User: Which surface does this nanobody cover on its target, the sulfurtransferase complex subunit TusB from Pseudomonadota?

Target: MLHIINKATPDASLEQCRTLIDPQQDAVLLMADGVLSALASYAYWPQSLAVFALSRDIEARAINAYLAPHIQIIDDAGFVALTEQHAQSISW

Starting binder: QVQLQESGGGLVQAGGSLRLSCAKSGRPFSVYAMGWFRQAPGKEREFVAAIRWSSGSTNYADSVKGRFTILRDKGMNTAYLQMNSLEPEDTAVYYCAATLAIRLREEHFNFWGQGTQVTVSS

This is the structural model for those sequences.
Amino acid sequence: MLHIINKATPDASLEQCRTLIDPQQDAVLLMADGVLSALASYAYWPQSLAVFALSRDIEARAINAYLAPHIQIIDDAGFVALTEQHAQSISW
Amino acid sequence: QVQLQESGGGLVQAGGSLRLSCAKSGRPFSVYAMGWFRQAPGKEREFVAAIRWSSGSTNYADSVKGRFTILRDKGMNTAYLQMNSLEPEDTAVYYCAATLAIRLREEHFNFWGQGTQVTVSS
Repeated sequence: MLHIINKATPDASLEQCRTLIDPQQDAVLLMADGVLSALASYAYWPQSLAVFALSRDIEARAINAYLAPHIQIIDDAGFVALTEQHAQSISW
Repeated sequence: QVQLQESGGGLVQAGGSLRLSCAKSGRPFSVYAMGWFRQAPGKEREFVAAIRWSSGSTNYADSVKGRFTILRDKGMNTAYLQMNSLEPEDTAVYYCAATLAIRLREEHFNFWGQGTQVTVSS
């Protein structure tokens, strides 16, 4: 399952997302304002989760230097590849 | 799901050569880069070489520059590591790995092979 965070999702909804994640099979994709949850100061996503962030949304917000180190930055080709690896996705 | 399969490991005398292969199998999909890491007994796993899949641009650890060459064949979905002038210090388990991430950091490689043993005798 691919969990997509594509907006400034409320904390309660993010907590529900984390409850549903299978850390061995699922991945998180951050895009648009959802990339703000990747900030190291926010420390929201555990290092055990595969968390990806879309490069253009990171660059548009000038937050490259402030990301938690386990966040994986991918380009548009990486976005397509990630969506092809998961049969289902859910947006939050 | 991507699966990575290494081959080509073995025993070789110092000064010899080996070529390792790593094939992507399972469902086709793009990766940003493929690379090789190695782990000698009692040591931490270390980066050896990487190749960006689209551009073919390469990065090497200083300890292998000039001796090892990483190559890829997009049609065969295979990366190769040509290892020349092998030394006993090159003895390790060699792991193929792949990443979707645009930074070539070990912790961002999400796809790993099972490893192939390379032993260089003096």

Expert: It covers TusB's Pro69 to Asp75, a short strand flanked by loops, and the helix face from Ala77 to Gln85. The binder's CDR3 loop lies against the strand, while CDR1 reaches the helix. All structures and outcomes here are computed predictions, not measurements.

User: This binder is the first template, the design to beat. Its Arg27 hydrogen-bonds to the backbone of target Glu84 and Gln85, Phe29 grazes Gln85, and Ile102 lies against Ile73 to Asp75. Does changing Arg27 to Asn, Phe29 to Asn and Ile102 to Arg favour or disfavour binding?

Expert: It strongly disfavours predicted binding, and no reliable placement emerges. A charge against the target's two isoleucines may be costly, though the edits cannot be separated.

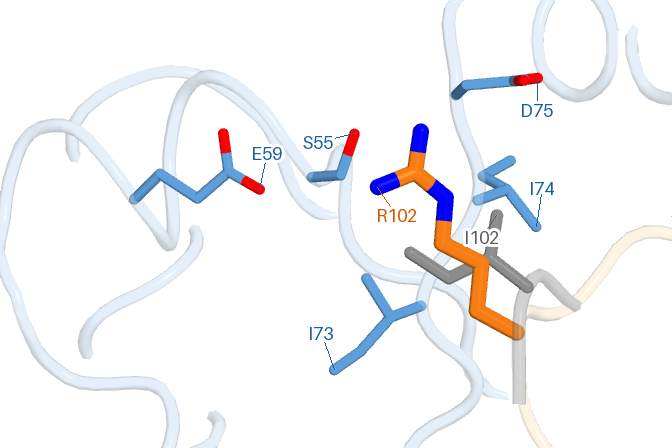
Ile102 to Arg near target Ile73, Ile74 and Asp75, with the old side chain gray, the new one orange and target residues blue. Throughout, dashed lines are the polar contacts of just the one model drawn; the text follows the consensus of the predictions, so the two can differ.

User: Binder Ala101 and His108 rest on target Gln72, and His108 hydrogen-bonds to Pro69's backbone. Is binding lost with Ala101 to Trp and His108 to Val?

Expert: Yes, predicted binding declines sharply, leaving the complex uncertain. Tryptophan may crowd the strand, and valine's side chain cannot hydrogen-bond.

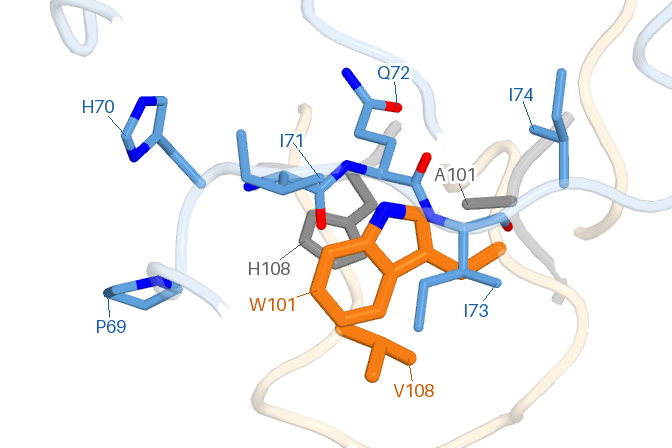
Ala101 to Trp and His108 to Val beside target Pro69 to Ile74.

User: Binder Leu100 touches target Leu82, Arg103 brushes Asn64 and Ile73, and Asn110 hydrogen-bonds to Gln72. Is the design with Leu100 to Glu, Arg103 to Lys and Asn110 to Ile a downgrade?

Expert: Yes, a large predicted downgrade, with no dependable binding position. Burying a carboxylate against the target's leucine is one plausible cost.

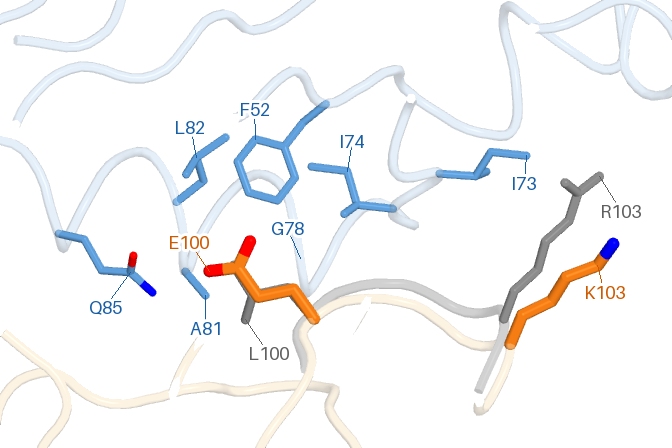
Leu100 to Glu and Arg103 to Lys, overlaid on the template's pose, near target Ile73 and Leu82.

User: Binder Arg27 bonds to the target helix's backbone, His108 to Pro69 and Asn110 to Gln72. Comment on whether Arg27 to Asn, His108 to Phe and Asn110 to Thr favour or disfavour binding.

Expert: They favour predicted binding, and this design becomes the template. Phe108 lies against target His70 and Gln72, Asn27 and Thr110 make no lasting contact, and Leu100 leaves target Leu82. The phenyl ring's packing may outweigh the lost hydrogen bonds, but its share is not isolated.

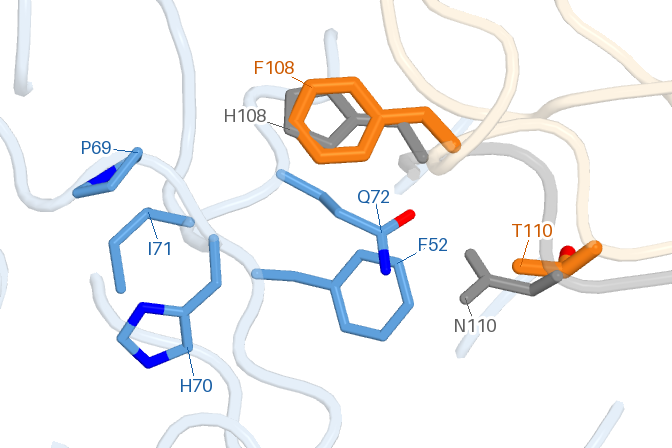
His108 to Phe and Asn110 to Thr near target His70 and Gln72.

User: Now binder Leu100 meets target Ala81, Arg103 touches Ile73 and bonds to Asn64's backbone, and Phe108 covers His70 and Gln72. Is binding lost with Leu100 to Glu, Arg103 to Gln and Phe108 to His?

Expert: Yes, modelled binding falls steeply, and the binder has no settled position. Making two hydrophobic contact residues polar probably contributes.

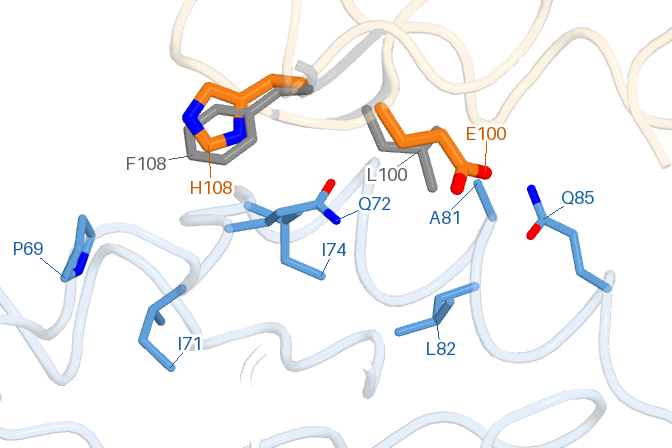
Leu100 to Glu and Phe108 to His, overlaid on the template's pose, near target Gln72 and Ala81.

User: Binder Pro28 grazes target Glu84, Phe29 rests on Ala81, and Phe108 on His70 and Gln72. Should Pro28 to Gln, Phe29 to Trp and Phe108 to Tyr count as a downgrade?

Expert: Yes, a predicted downgrade. Gln28 still grazes Glu84, Trp29 loses steady contact, and Tyr108 keeps Gln72 but trades His70 for a hydrogen bond to Pro69's backbone. Binder Arg105 loses its own bond to Pro69, and Arg103 leaves target Ile73, so the hydroxyl may displace an existing interaction.

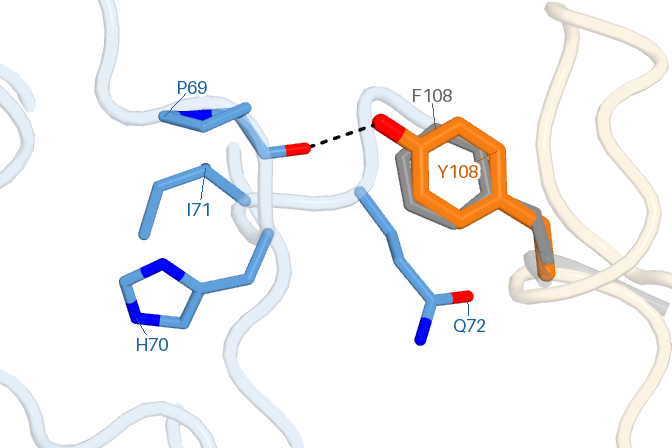
Phe108 to Tyr beside target Pro69, His70 and Gln72.

User: Binder Tyr32 skims target Asp75, Leu100 touches Ala81, and Ala101 brushes Gln72 to Ile74. Do Tyr32 to Asn, Leu100 to Asn and Ala101 to Gln favour or disfavour binding?

Expert: They heavily disfavour it in the prediction, which yields no trustworthy complex. Amides at 100 and 101 may give up water without finding partners.

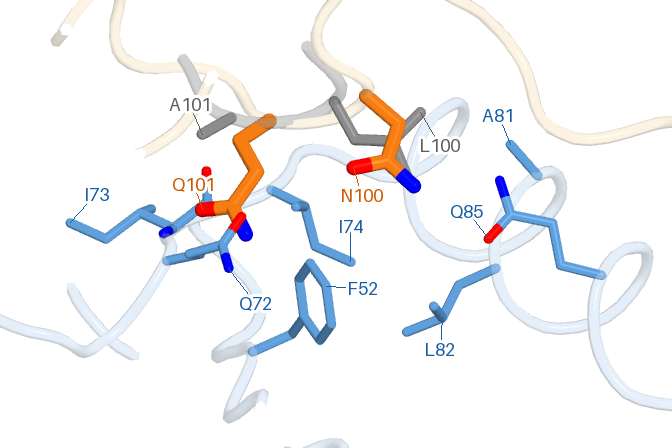
Leu100 to Asn and Ala101 to Gln, overlaid on the template's pose, near target Gln72, Ile74 and Ala81.

User: Binder Ile102 covers target Ile73 and Ile74, pairing backbones with Ile73, while Arg103 and Arg105 bond to the backbones of Asn64 and Pro69. Is binding lost with Ile102 to Ala, Arg103 to Glu and Arg105 to His?

Expert: Yes, expected binding drops greatly, with no clear docking. Alanine removes hydrophobic surface, and glutamate cannot donate a hydrogen bond to a carbonyl, so several anchors probably weaken together.

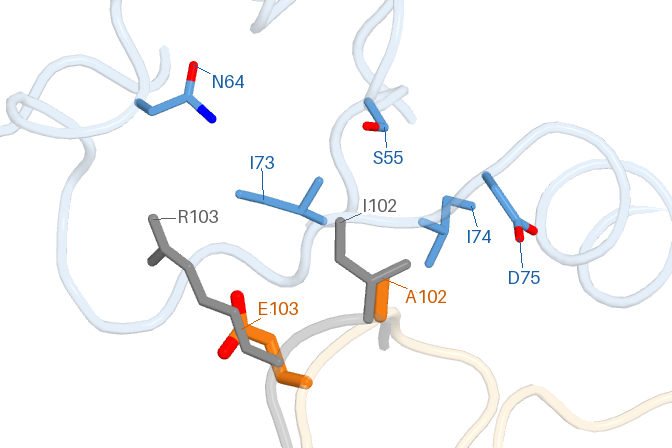
Ile102 to Ala and Arg103 to Glu, overlaid on the template's pose, near target Asn64, Ile73 and Ile74.

User: Binder Phe29 sits on target Ala81, and Phe108 on His70 and Gln72. Is Phe29 to Ile with Phe108 to Asn a step down?

Expert: Yes, a large predicted step down, and the placement is unreliable. Asparagine probably cannot replace the ring's broad contact, though the edit at 29 may also matter.

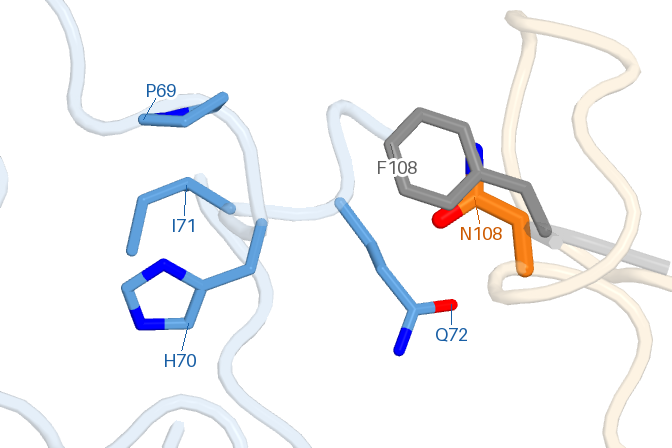
Phe108 to Asn near target His70 and Gln72.

User: Binder Phe29 rests on target Ala81, Ser30 just reaches it, and Ala101 skims the strand. Comment on whether Phe29 to Gln, Ser30 to His and Ala101 to Val favour binding.

Expert: They strongly disfavour modelled binding. His30 meets target Ala77 and Ala81, and Val101 meets Gln72, but Gln29 disengages and the binder shifts. The added bulk may push it out of a better fit.

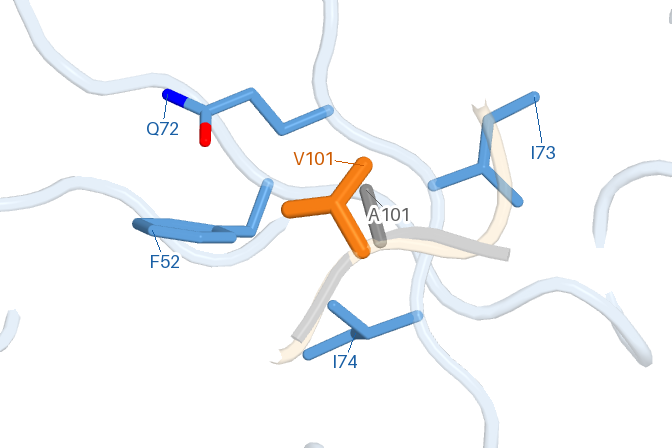
Ala101 to Val beside target Gln72, Ile73 and Ile74.

User: With binder Phe29 on target Ala81, Ala101 beside the strand and Ile102 bonded to Ile73, is binding lost with Phe29 to Tyr, Ala101 to Pro and Ile102 to Leu?

Expert: Yes, predicted binding declines severely, without a credible arrangement. Proline restricts the backbone and may disturb the neighbouring bond to target Ile73.

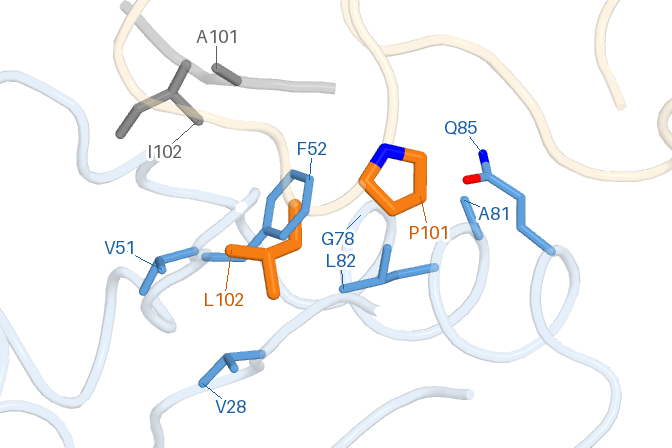
Ala101 to Pro and Ile102 to Leu, overlaid on the template's pose, with target Phe52, Ala81 and Leu82.

User: Binder Pro28 brushes target Glu84, Arg105 bonds to Pro69, and Phe108 covers His70 and Gln72. Would Pro28 to Lys, Arg105 to Ile and Phe108 to Ile be a downgrade?

Expert: Yes, a major computed downgrade, with the docking unresolved. Removing both the hydrogen-bond donor and the flat ring probably loosens the hold on that target loop.

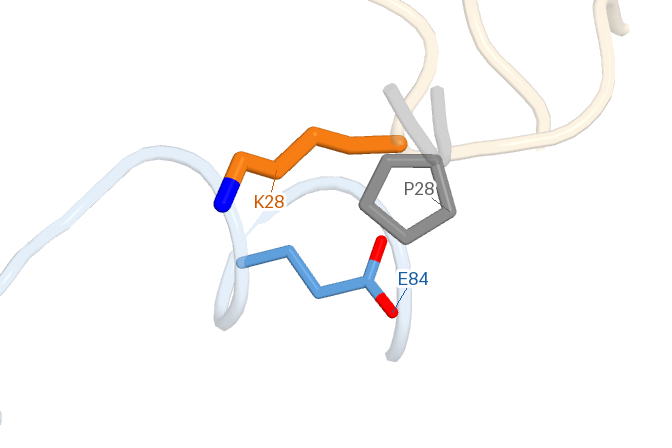
Pro28 to Lys, overlaid on the template's pose, near target Glu84.

User: Binder Ile102 lies on target Ile73 and Ile74, and Arg103 touches Ile73 while bonding to Asn64. Do Ile102 to Leu and Arg103 to Gln favour or disfavour binding?

Expert: They favour predicted binding, and both enter the template. Leu102 keeps the backbone bond and packing and adds target Asp75. Gln103 hydrogen-bonds to the backbones of target Ile71 and Ile73, and Ala101 settles on Gln72. An amide both donates and accepts, which probably suits an exposed strand edge. Each edit also appears in a much poorer design, so accompanying changes matter.

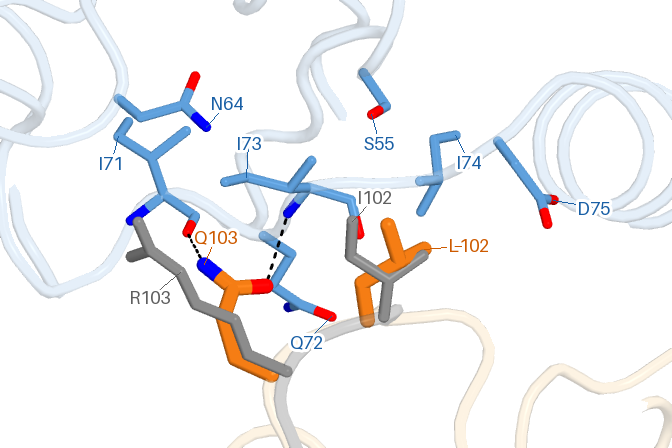
Ile102 to Leu and Arg103 to Gln along target Ile71 to Asp75.

User: Binder Pro28 now rests on target Ala81 and Glu84, Tyr32 grazes Asp75, and Leu102 spans Ile73 to Asp75. Is binding lost with Pro28 to Thr, Tyr32 to Lys and Leu102 to Phe?

Expert: No, predicted binding improves, making this the template. Lys32 forms a salt bridge with target Asp75, and Phe102 keeps the strand contacts while reaching target Ser55. Thr28 loses contact, but binder Asn27 bonds to Ala77's backbone and touches Ala81, and binder Gln1's backbone bonds to Glu84. Charge pairing, a larger ring and a freer CDR1 could each contribute.

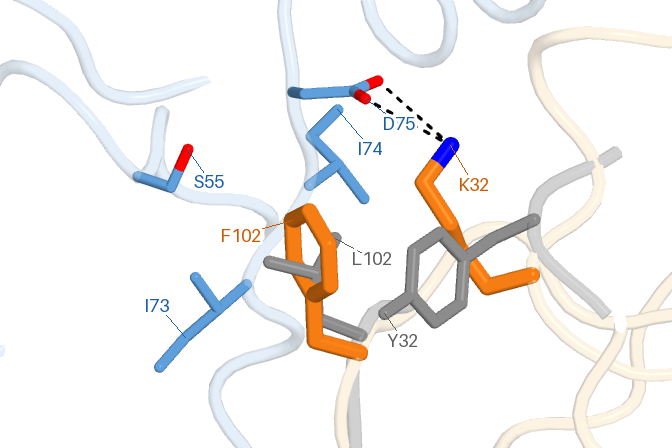
Leu102 to Phe and Tyr32 to Lys near target Ser55, Ile73 and Asp75.

User: Binder Asn27 holds target Ala77 and Ala81, Lys32 pairs with Asp75, and Phe108 covers His70 and Gln72. Should Asn27 to Arg, Lys32 to Tyr and Phe108 to Asn be considered a downgrade?

Expert: Yes, a steep predicted one, with no convincing placement. Giving up the salt bridge and the ring together is a likely cause.

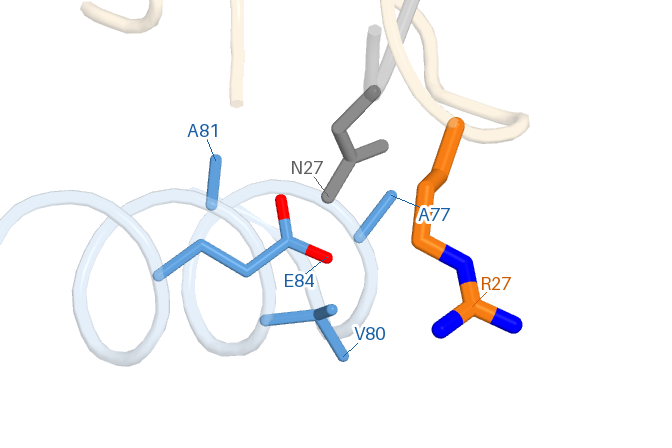
Asn27 to Arg, overlaid on the template's pose, near target Ala77, Ala81 and Glu84.

User: From those same contacts, do Asn27 to Arg and Phe108 to Asn favour or disfavour binding when Lys32 stays?

Expert: They greatly disfavour computed binding. Arg27 forms a salt bridge with target Glu84 and lies along Val80 and Ala81, but Asn108 touches only Gln72, and binder Leu100 leaves Leu82. The new charge pair apparently cannot repay the lost contacts.

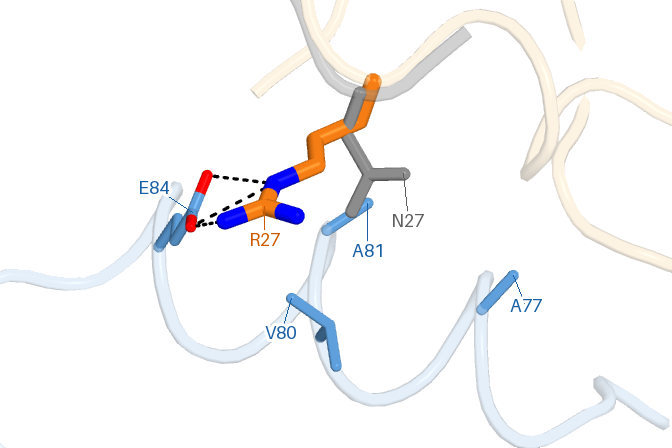
Asn27 to Arg beside target Val80, Ala81 and Glu84.

User: Binder Phe29 now only skims target Ala77, and the binder's own Ser55, in CDR2, has no stable contact. Is binding lost with Phe29 to Leu and Ser55 to Asp?

Expert: No, it is predicted to be preserved, and the template stays. Leu29 still skims Ala77, Asp55 remains free, and binder Gln1 gains packing against target Glu84. Both edited sites seem peripheral.

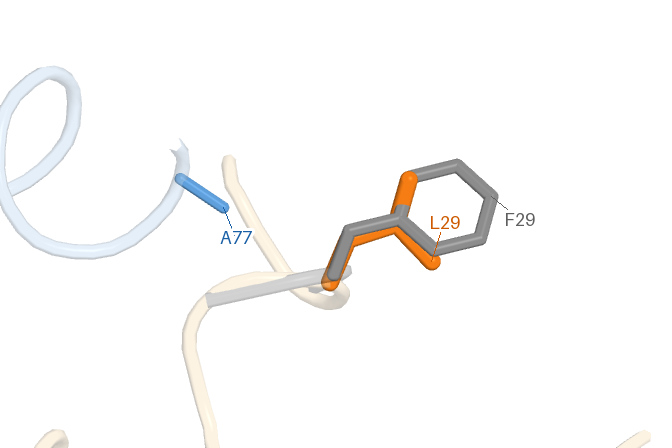
Phe29 to Leu near target Ala77.

User: Binder Leu104 also lacks a regular target partner. Is Leu104 to Met a downgrade when paired with Phe29 to Leu, beside target Ala77?

Expert: No, essentially a lateral move in the prediction, and neither edit is kept. Leu29 grazes Ala77 and Met104 finds no partner, so these hydrophobic swaps probably leave the interface intact.

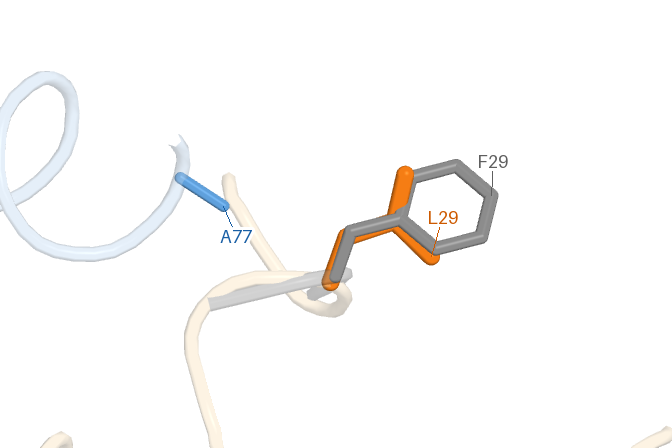
Phe29 to Leu with target Ala77 alongside.

User: Of these binder residues, only Phe29 brushes the target. Do Phe29 to Leu, Ser55 to Asp and Leu104 to Met together favour or disfavour binding?

Expert: They are predicted to do neither, so the template stands. Leu29 brushes target Ala77, and the other two stay unengaged. Binder Asn27 loses its packing against Ala81, apparently at little cost.

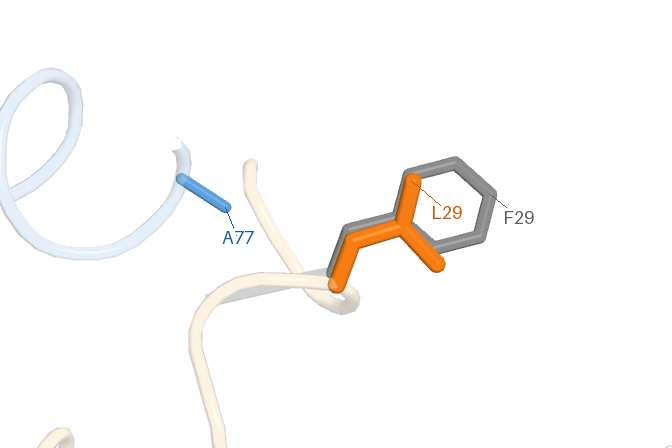
Phe29 to Leu next to target Ala77.

User: Which design is best overall?

Expert: The current template, whose interface is confidently modelled and whose predicted binding is far better than the starting binder's. It carries Arg27 to Asn, Pro28 to Thr, Tyr32 to Lys, Ile102 to Phe, Arg103 to Gln, His108 to Phe and Asn110 to Thr.

Its sequence: QVQLQESGGGLVQAGGSLRLSCAKSGNTFSVKAMGWFRQAPGKEREFVAAIRWSSGSTNYADSVKGRFTILRDKGMNTAYLQMNSLEPEDTAVYYCAATLAFQLREEFFTFWGQGTQVTVSS

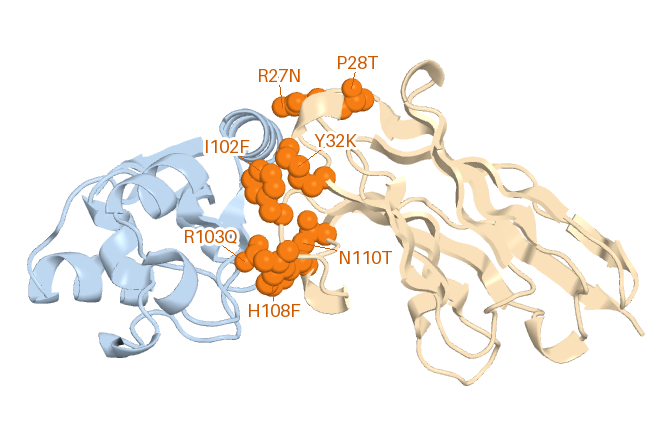
The whole final complex, with the target pale blue, the binder pale orange and side chains that differ from the start as orange spheres.

User: What does this target want from a binder?

Expert: The predictions favour a CDR3 fitted along the target's strand. That means a large hydrophobic residue at 102 pairing backbones with target Ile73, glutamine at 103 bonding to the strand edge, arginine at 105 reaching Pro69, and phenylalanine at 108 over His70 and Gln72. On the target's helix, they favour leucine at 100 against Gly78, Ala81 and Leu82, supported by binder Asn27 and the unedited Phe111. Lysine at 32 complements target Asp75.

They argue against polar residues at 100, bulk or proline in place of Ala101, a charged or tiny residue at 102, and replacing Phe108, even for an extra hydrogen bond. Because the edits come in groups, each of these preferences remains an inference.